The starting design is a 92-residue minibinder that rests three helices against its target, an Imm33-like domain-containing protein from Pseudomonadota.

Target sequence: MNINEIQANICLKFGSDLCEIDPNGKIGIALASLNLSPIYGVRVKPENGTEGWYIWAGERSDEHDFFQPVHAAHIIDLLPEAAPYLALEPGYKFIIDRDGYEDVWRDEEGGVLSNNKDLN

Starting binder sequence: QEEEARRRRRRRRRRLRLLILFAIFGKRFYRFTLRVLRLRRSSSRSSASRRRFREEIRRMVDQYEKLIKIIAEDNLDFFGFAFGDDDDEEAQ

Predicted starting complex, target first:
Amino acid sequence: MNINEIQANICLKFGSDLCEIDPNGKIGIALASLNLSPIYGVRVKPENGTEGWYIWAGERSDEHDFFQPVHAAHIIDLLPEAAPYLALEPGYKFIIDRDGYEDVWRDEEGGVLSNNKDLN
Amino acid sequence: QEEEARRRRRRRRRRLRLLILFAIFGKRFYRFTLRVLRLRRSSSRSSASRRRFREEIRRMVDQYEKLIKIIAEDNLDFFGFAFGDDDDEEAQ
């Protein structure tokens, strides 16, 4: 199964439109800690030149582990575990690890935060 | 001239505050990650414990996203290293 089919399946699984990334677009990645777990991702509104994804893992070092621009085409090599989730539409977030943990949710107005006890 | 220097100083101060907030928030994620890994290893995962854990992680990720959005609006150069846009000249 190729990555495009895997991404489409993840989007179907979590109720997302399929919002493929441009391989030449940029993603923010905290590179120094990618071998750690869990792996976190958030997708904000794409800006000019970015796909809106910000990805980090474990603890981020405050000195050397800022988000760095990476072309999205490199994600399969740098962090293959995250690649299946990268077609989720803006507003989606994920937490995964390398042992099968998976939590995916989206940010809706007031009603999507886990601590939102009153829907507005 | 003097107005421009004040503007640069305000931007630099705001950028420094955002970097500090990122550093503090990153350490909170580390402590939380250790709790997560410990819970998975200990096999003390009741259904209620898993729900609380998931909710807590989601809240922390949502808060981190809010910081990301603020930084993206204030300083679009985080992708190109946070210091590139300011040119560090501290020019008076």

All structures and binding effects described here are computed, not measured. The binder's first helix runs past the target's Pro38, Tyr40, Phe66 and Phe67. Its second crosses strands bearing the target's Tyr54, Trp56, Lys93 and Trp105, and its third reaches the target's Pro69. Each step applies mutations to the best design so far and is compared with it.

Step 1 combines Thr33Tyr, Ile57Trp and Arg58Trp, and is predicted to weaken binding greatly. In the starting binder, Thr33 hydrogen-bonds to target Tyr40, Ile57 touches target Ile95, and Arg58 forms a salt bridge with target Asp103. The variant cannot be placed reliably. Three bulky rings may crowd the interface, and tryptophan cannot replace arginine's charge.

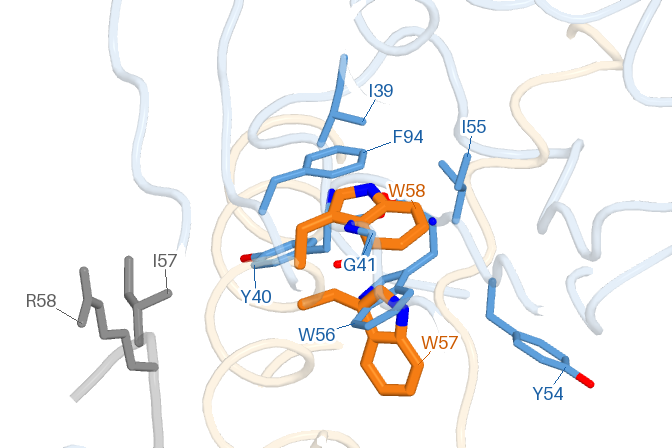
Arg58Trp and Ile57Trp, overlaid on the earlier pose near target Tyr40, Tyr54 and Trp56, with old side chains gray, new ones orange and target residues blue. Throughout, dashed lines are the polar contacts of just the one model drawn; some don't hold up in repeat predictions, and the text doesn't count them.

In step 2, Thr33Val, Tyr64Trp and Glu65Lys make predicted affinity much lower. No dependable binding mode emerges. Valine lacks the hydroxyl of binder Thr33, and tryptophan enlarges a ring that sits against target Trp56 and Arg60. Binder Glu65 pairs with target Lys93, so lysine there could turn attraction into repulsion.

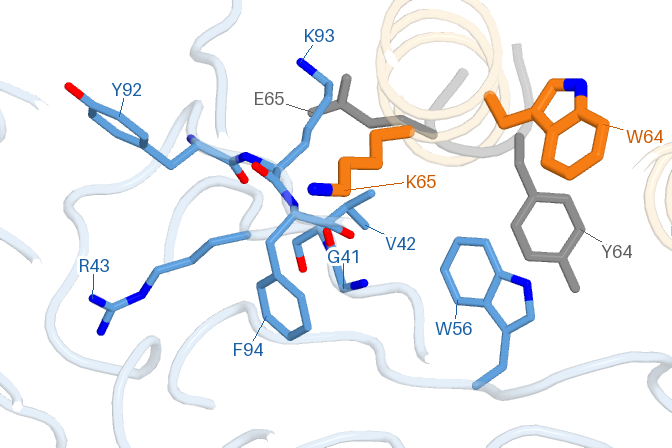
Glu65Lys and Tyr64Trp, overlaid on the earlier pose near target Val42, Trp56 and Lys93.

Step 3 tries Asp62Glu and Glu65Pro, with a strongly negative predicted effect. Both original acids form salt bridges with target Lys93, and the variant's position is uncertain. Glutamate preserves the charge, whereas proline removes it and tends to disrupt a helix, making it the likelier culprit.

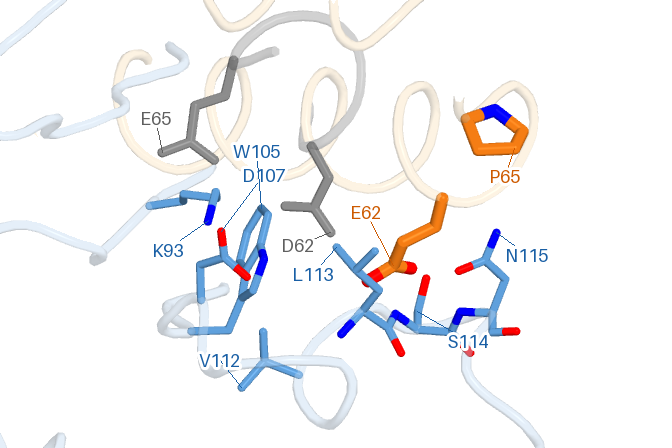
Glu65Pro and Asp62Glu, overlaid on the earlier pose near target Lys93, Trp105 and Asp107.

Step 4 brings Phe22Leu and Phe29Ile, which are predicted to strengthen binding greatly. Binder residue 22 gives up target Phe67 and only grazes the target's Arg60 and Phe66. Binder residue 29 keeps target Tyr40 but loses target Trp56. Smaller hydrophobic side chains may let the first helix settle more comfortably, though the contacts themselves do not explain the gain. Both mutations are carried forward.

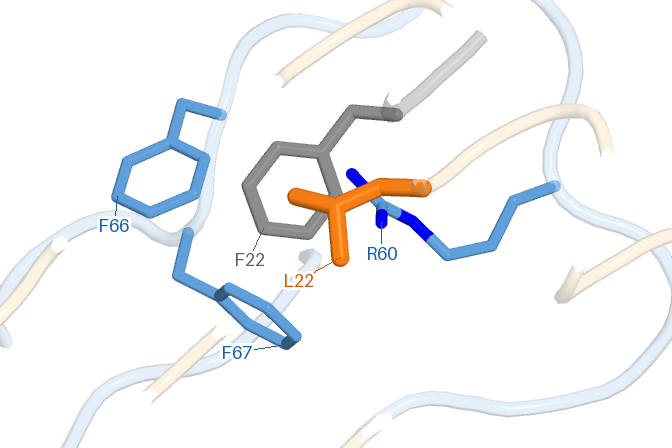
Phe22Leu beside target Arg60, Phe66 and Phe67.

With Tyr30Val and Arg40Leu in step 5, predicted affinity is lower. Binder Tyr30 lies across the target's Pro38, Gly58 and Glu59, and valine exchanges the proline contact for target Tyr40. Leucine loses the contact binder Arg40 makes with target Tyr101. A new salt bridge from binder Arg41 to target Asp97 apparently does not compensate.

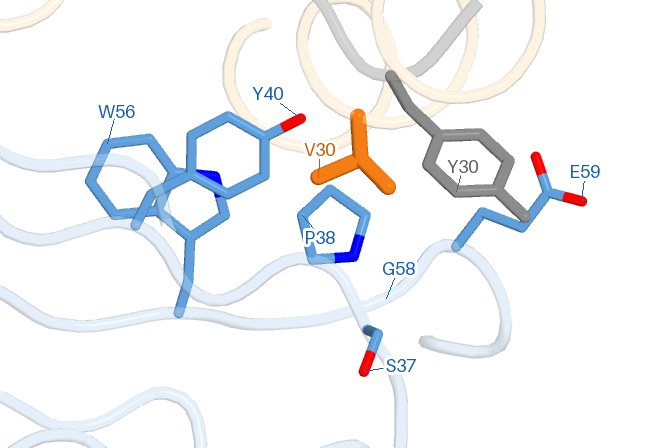
Tyr30Val beside target Pro38, Tyr40, Gly58 and Glu59.

Step 6, with Tyr64Asp, Phe79Ala and Phe83His, is predicted to weaken binding sharply. Aspartate still meets target Trp56 but loses the tyrosine's contact with target Phe67 and its hydrogen bond to target Arg60. As the binder moves, Ala79 leaves target Tyr54 and makes a backbone hydrogen bond to target Lys26. Binder residue 83 has no lasting contact in either form, so the lost rings at 64 and 79 probably matter more.

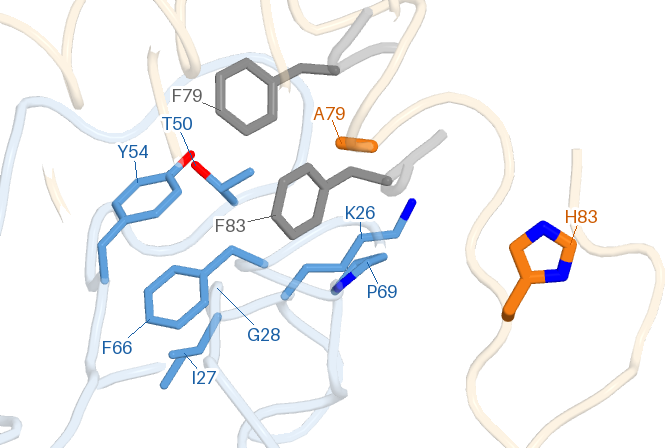
Phe79Ala and Phe83His near target Lys26, Tyr54 and Pro69.

The predicted effect of step 7, Glu65Lys with Ile68Leu and Ile71Trp, is strongly negative. The model finds no convincing placement. Charge reversal opposite target Lys93 is again a suspect. However, leucine also reshapes a side chain touching the target's Tyr54 and Phe67, and tryptophan adds bulk near target Phe66.

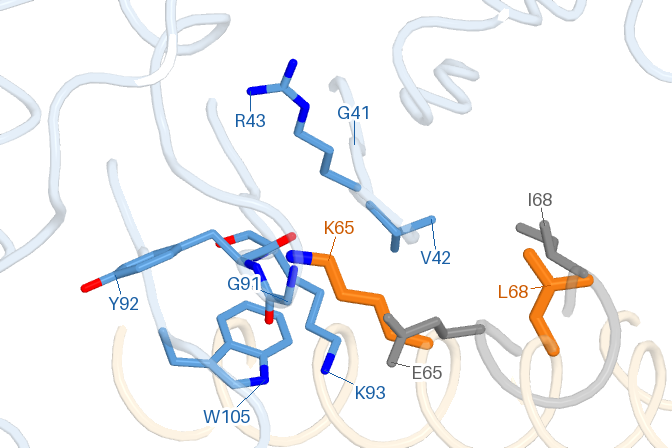
Glu65Lys and Ile68Leu, overlaid on the earlier pose near target Val42, Lys93 and Trp105.

Step 8 makes Val61Ile, Glu65Pro and Phe83Tyr, and predicted affinity is far lower. How this variant sits is unresolved. Isoleucine adds just one carbon beside the target's Lys93 and Trp105, and binder Phe83 has no stable contact to lose. That points toward the proline, which replaces a glutamate touching the target's Val42, Val44 and Lys93.

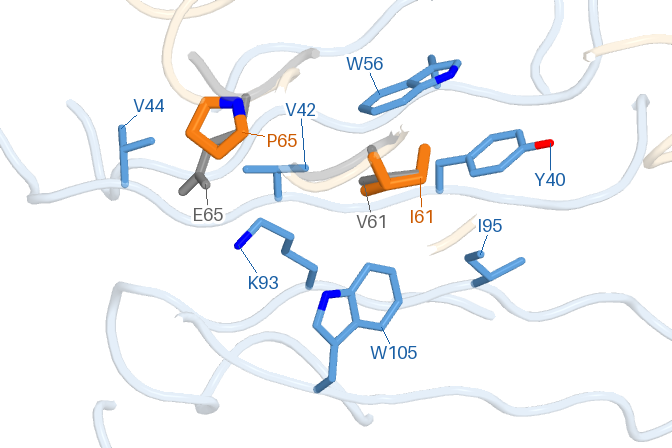
Glu65Pro and Val61Ile near target Val42, Val44, Lys93 and Trp105.

Tyr30Ser, Glu65Pro and Ile68Arg, in step 9, are predicted to weaken binding severely. No trustworthy complex results. Besides the proline, serine removes the ring covering target Pro38, and arginine puts a charge against the target's aromatic Tyr54 and Phe67. Any of these could contribute.

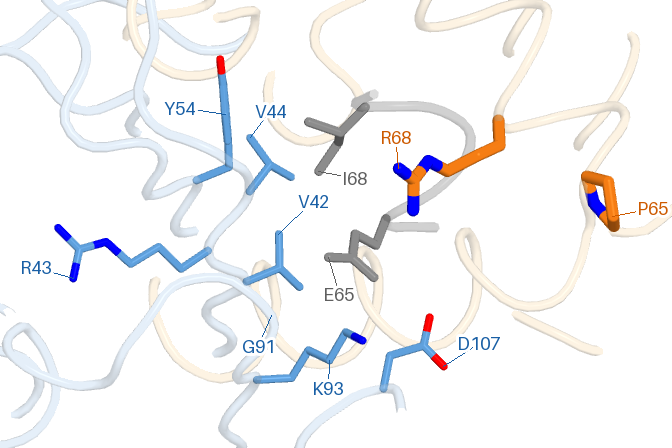
Glu65Pro and Ile68Arg, overlaid on the earlier pose near target Val44, Tyr54 and Lys93.

For step 10, which joins Arg58His, Glu65Arg and Phe83Tyr, the predicted effect is very negative. The binder has no well-defined position. Histidine is shorter than arginine and mostly neutral, so it probably cannot keep the salt bridge to target Asp103, while binder Arg65 would bring a like charge to target Lys93.

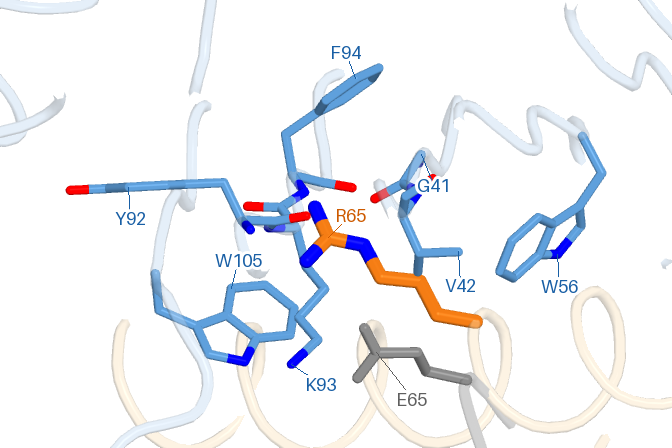
Glu65Arg, overlaid on the earlier pose near target Val42, Lys93 and Trp105.

Step 11 introduces Ala23Ile and Val36Ser, leaving predicted affinity about the same. Isoleucine only brushes the target's Arg60 and Asp62, while serine gives up valine's contact with target Tyr101. Binder Phe81 newly meets target Pro69. These contacts may be minor or may offset one another, and neither mutation is kept.

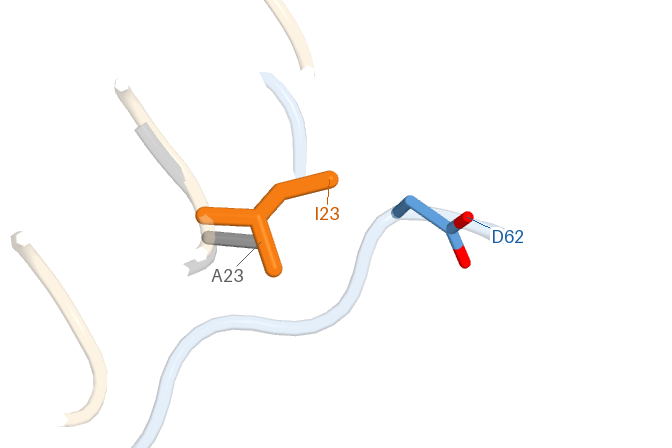
Ala23Ile beside target Asp62.

In step 12, Leu22Pro, Tyr64His and Phe78Asp are predicted to weaken binding greatly. Like aspartate earlier, histidine at binder position 64 keeps target Trp56 but loses the target's Phe67 and Arg60, suggesting that tyrosine's reach and hydroxyl are useful. Binder Asp78 loses the ring contact with target Phe66, and proline may distort the first helix.

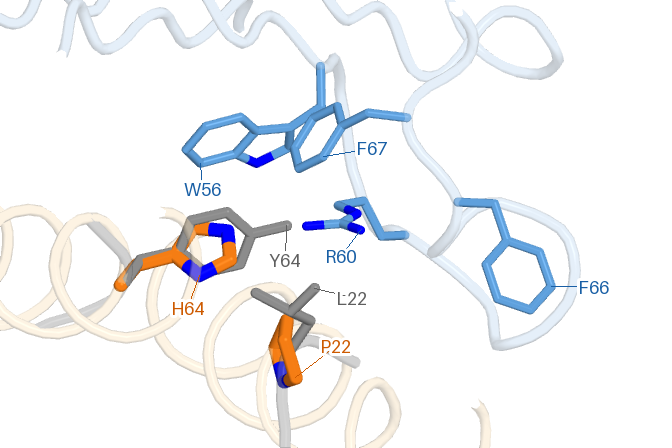
Tyr64His and Leu22Pro near target Trp56, Arg60, Phe66 and Phe67.

Predicted affinity is lower in step 13, with Tyr30Met, Arg41Lys and Glu90Tyr. Methionine retains the target's Gly58 and Glu59 but, like valine, misses target Pro38. Binder positions 41 and 90 make no persistent contact before or after, so the loss of a favorable ring-on-proline contact is a plausible cause.

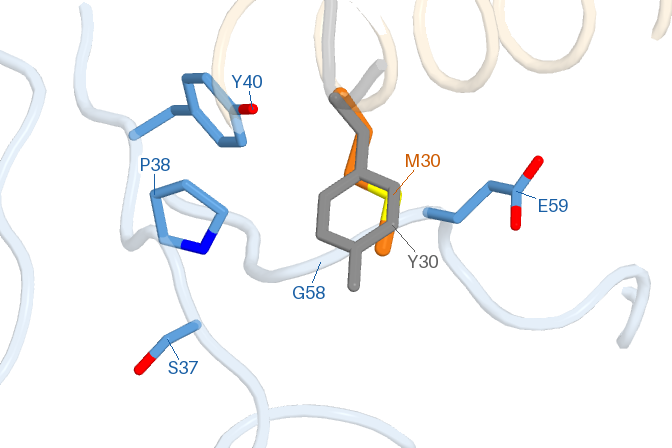
Tyr30Met beside target Pro38, Gly58 and Glu59.

Step 14 pairs Val61Ile with Phe78Met, and the predicted effect is neutral. The binder shifts, and isoleucine adds the target's Tyr40 and Ile95 to valine's contacts. Methionine leaves target Phe66 and only skims target Phe67, while binder Glu65 loses target Val42. Gains and losses may cancel, and the pair is set aside. Isoleucine's tolerance here supports suspecting the proline in step 8.

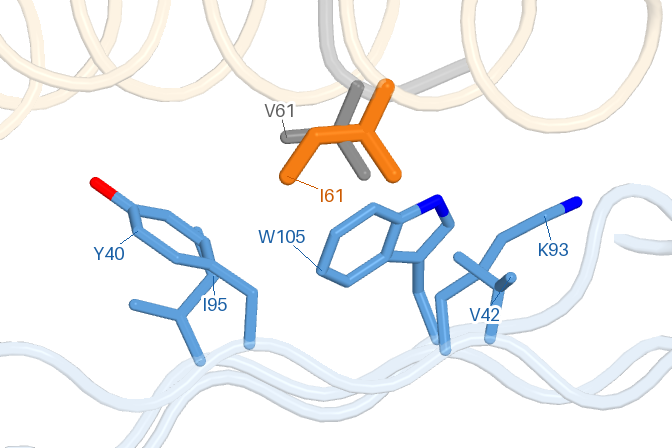
Val61Ile among target Tyr40, Lys93, Ile95 and Trp105.

Val61Met and Asp87Trp make up step 15 and are predicted to strengthen binding. Valine touches the target's Lys93 and Trp105, and the longer, flexible methionine also reaches its Tyr40, Trp56 and Ile95. In a binder loop, tryptophan settles on the target's Pro69 and Val70, where aspartate only grazes its Lys26 and His71. The binder repositions, and either mutation could help by covering more nonpolar surface. Both join the best design so far.

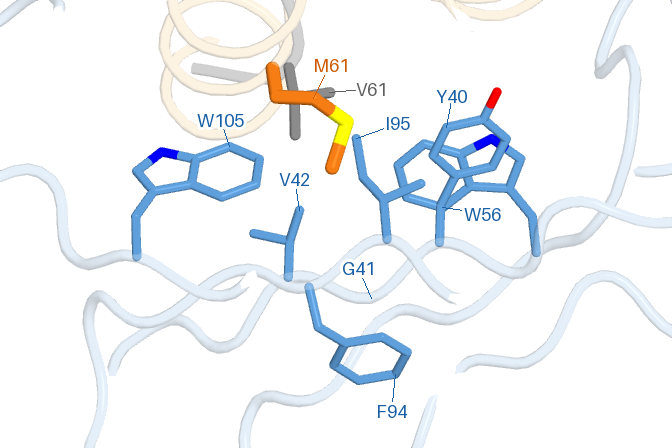
Val61Met among target Tyr40, Trp56, Ile95 and Trp105.

Step 16, Leu19Asn with Glu55Arg, has essentially no effect on predicted affinity. Asparagine keeps leucine's contact with target Phe66 and adds hydrogen bonds to target Arg60 and the backbone of target Glu63. These may merely replace bonds to water. Binder residue 55 stays clear of the interface, and neither mutation is adopted.

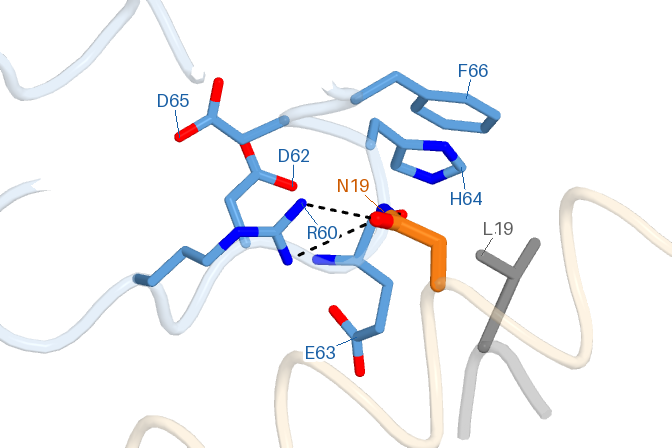
Leu19Asn beside target Arg60, Glu63 and Phe66.

Step 17 tests Glu55Phe, Asp62Trp and Phe79Leu, and the predicted effect is strongly negative. The variant cannot be docked with confidence. Tryptophan may be too large for the site where binder Asp62 bonds to the target's Lys93 and Trp105. Leucine also removes a ring from beside target Tyr54, so the cause is not isolated.

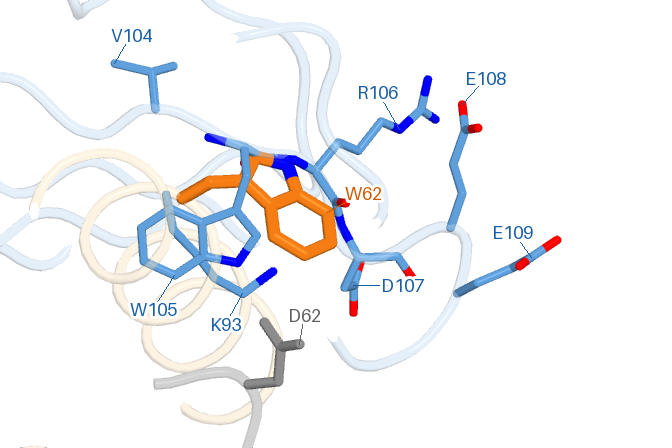
Asp62Trp, overlaid on the earlier pose near target Lys93, Trp105 and Asp107.

With Lys27Arg, Asp62Gly and Ala72Gln in step 18, predicted affinity is higher. The binder adjusts its position, and glutamine hydrogen-bonds to the target's Glu47 and Tyr54, where alanine hardly reaches the tyrosine. Glycine sacrifices the bonds to the target's Lys93 and Trp105 but removes a like charge near target Asp107. Arginine keeps target Glu59 and loses target Ser61. The new hydrogen bonds and reduced repulsion may both contribute, and all three mutations are carried forward.

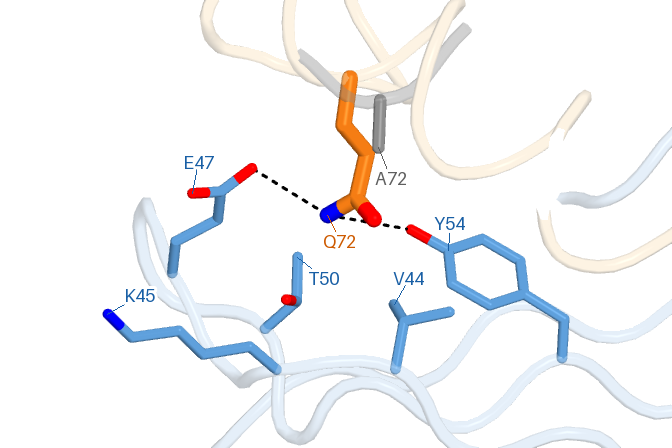
Ala72Gln beside target Val44, Glu47 and Tyr54.

Step 19 combines Leu19Asn with Asp74Thr, and predicted affinity is practically unchanged. Asparagine again hydrogen-bonds to target Arg60 and the backbone of target Glu63, while binder residue 74 remains out of regular contact. Elsewhere, binder Leu22 gains target Phe67, but binder Phe78 and Phe83 lose target Phe66 and Gln68, respectively. The pair is not kept.

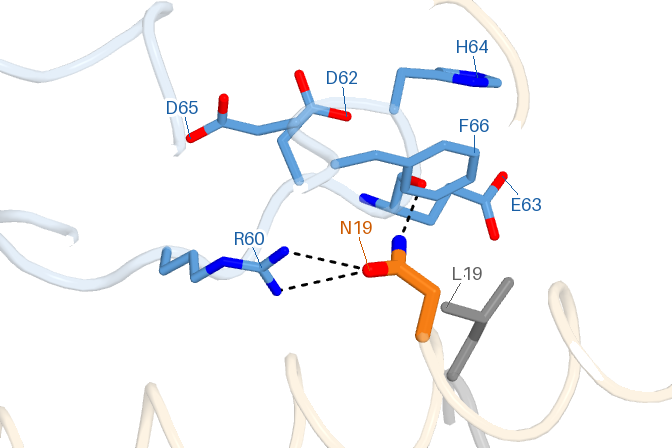
Leu19Asn near target Arg60, Glu63 and Phe66.

The best design overall comes from step 18 and carries Phe22Leu, Lys27Arg, Phe29Ile, Val61Met, Asp62Gly, Ala72Gln and Asp87Trp. Its interface is modelled with confidence, and its predicted affinity is far higher than the starting design's.

Final binder sequence: QEEEARRRRRRRRRRLRLLILLAIFGRRIYRFTLRVLRLRRSSSRSSASRRRFREEIRRMMGQYEKLIKIIQEDNLDFFGFAFGDDWDEEAQ

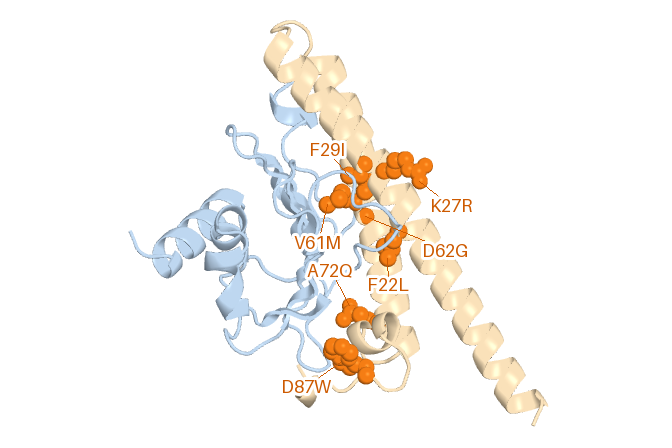
The final complex, with the target pale blue, the binder pale orange and side chains that differ from the start as orange spheres.

Because the mutations come in groups, each preference is an inference. On the binder's second helix, the predictions favor a long, flexible hydrophobic residue such as Met61 among the target's Tyr40, Trp56 and Trp105, with Tyr64 and Ile68 covering neighboring nonpolar surface. Around this core, they favor binder Arg58 opposite target Asp103, binder Glu65 opposite target Lys93, and binder Gln72 bonding to the target's Glu47 and Tyr54. Every variant that replaces binder Tyr64 or Glu65 has much lower predicted affinity, whereas the acid at binder position 62 can give way to glycine.

On the first helix, the predictions favor medium-sized aliphatic residues at binder positions 22 and 29, with binder Tyr30 over target Pro38 and binder Thr33 bonding to target Tyr40. Toward the binder's C-terminus, they favor rings at 78, 79 and 87 against the target's Phe66, Tyr54 and Pro69. They disfavor prolines within the helices, positive charge facing target Lys93, and tryptophans crowded into the second helix's binding face.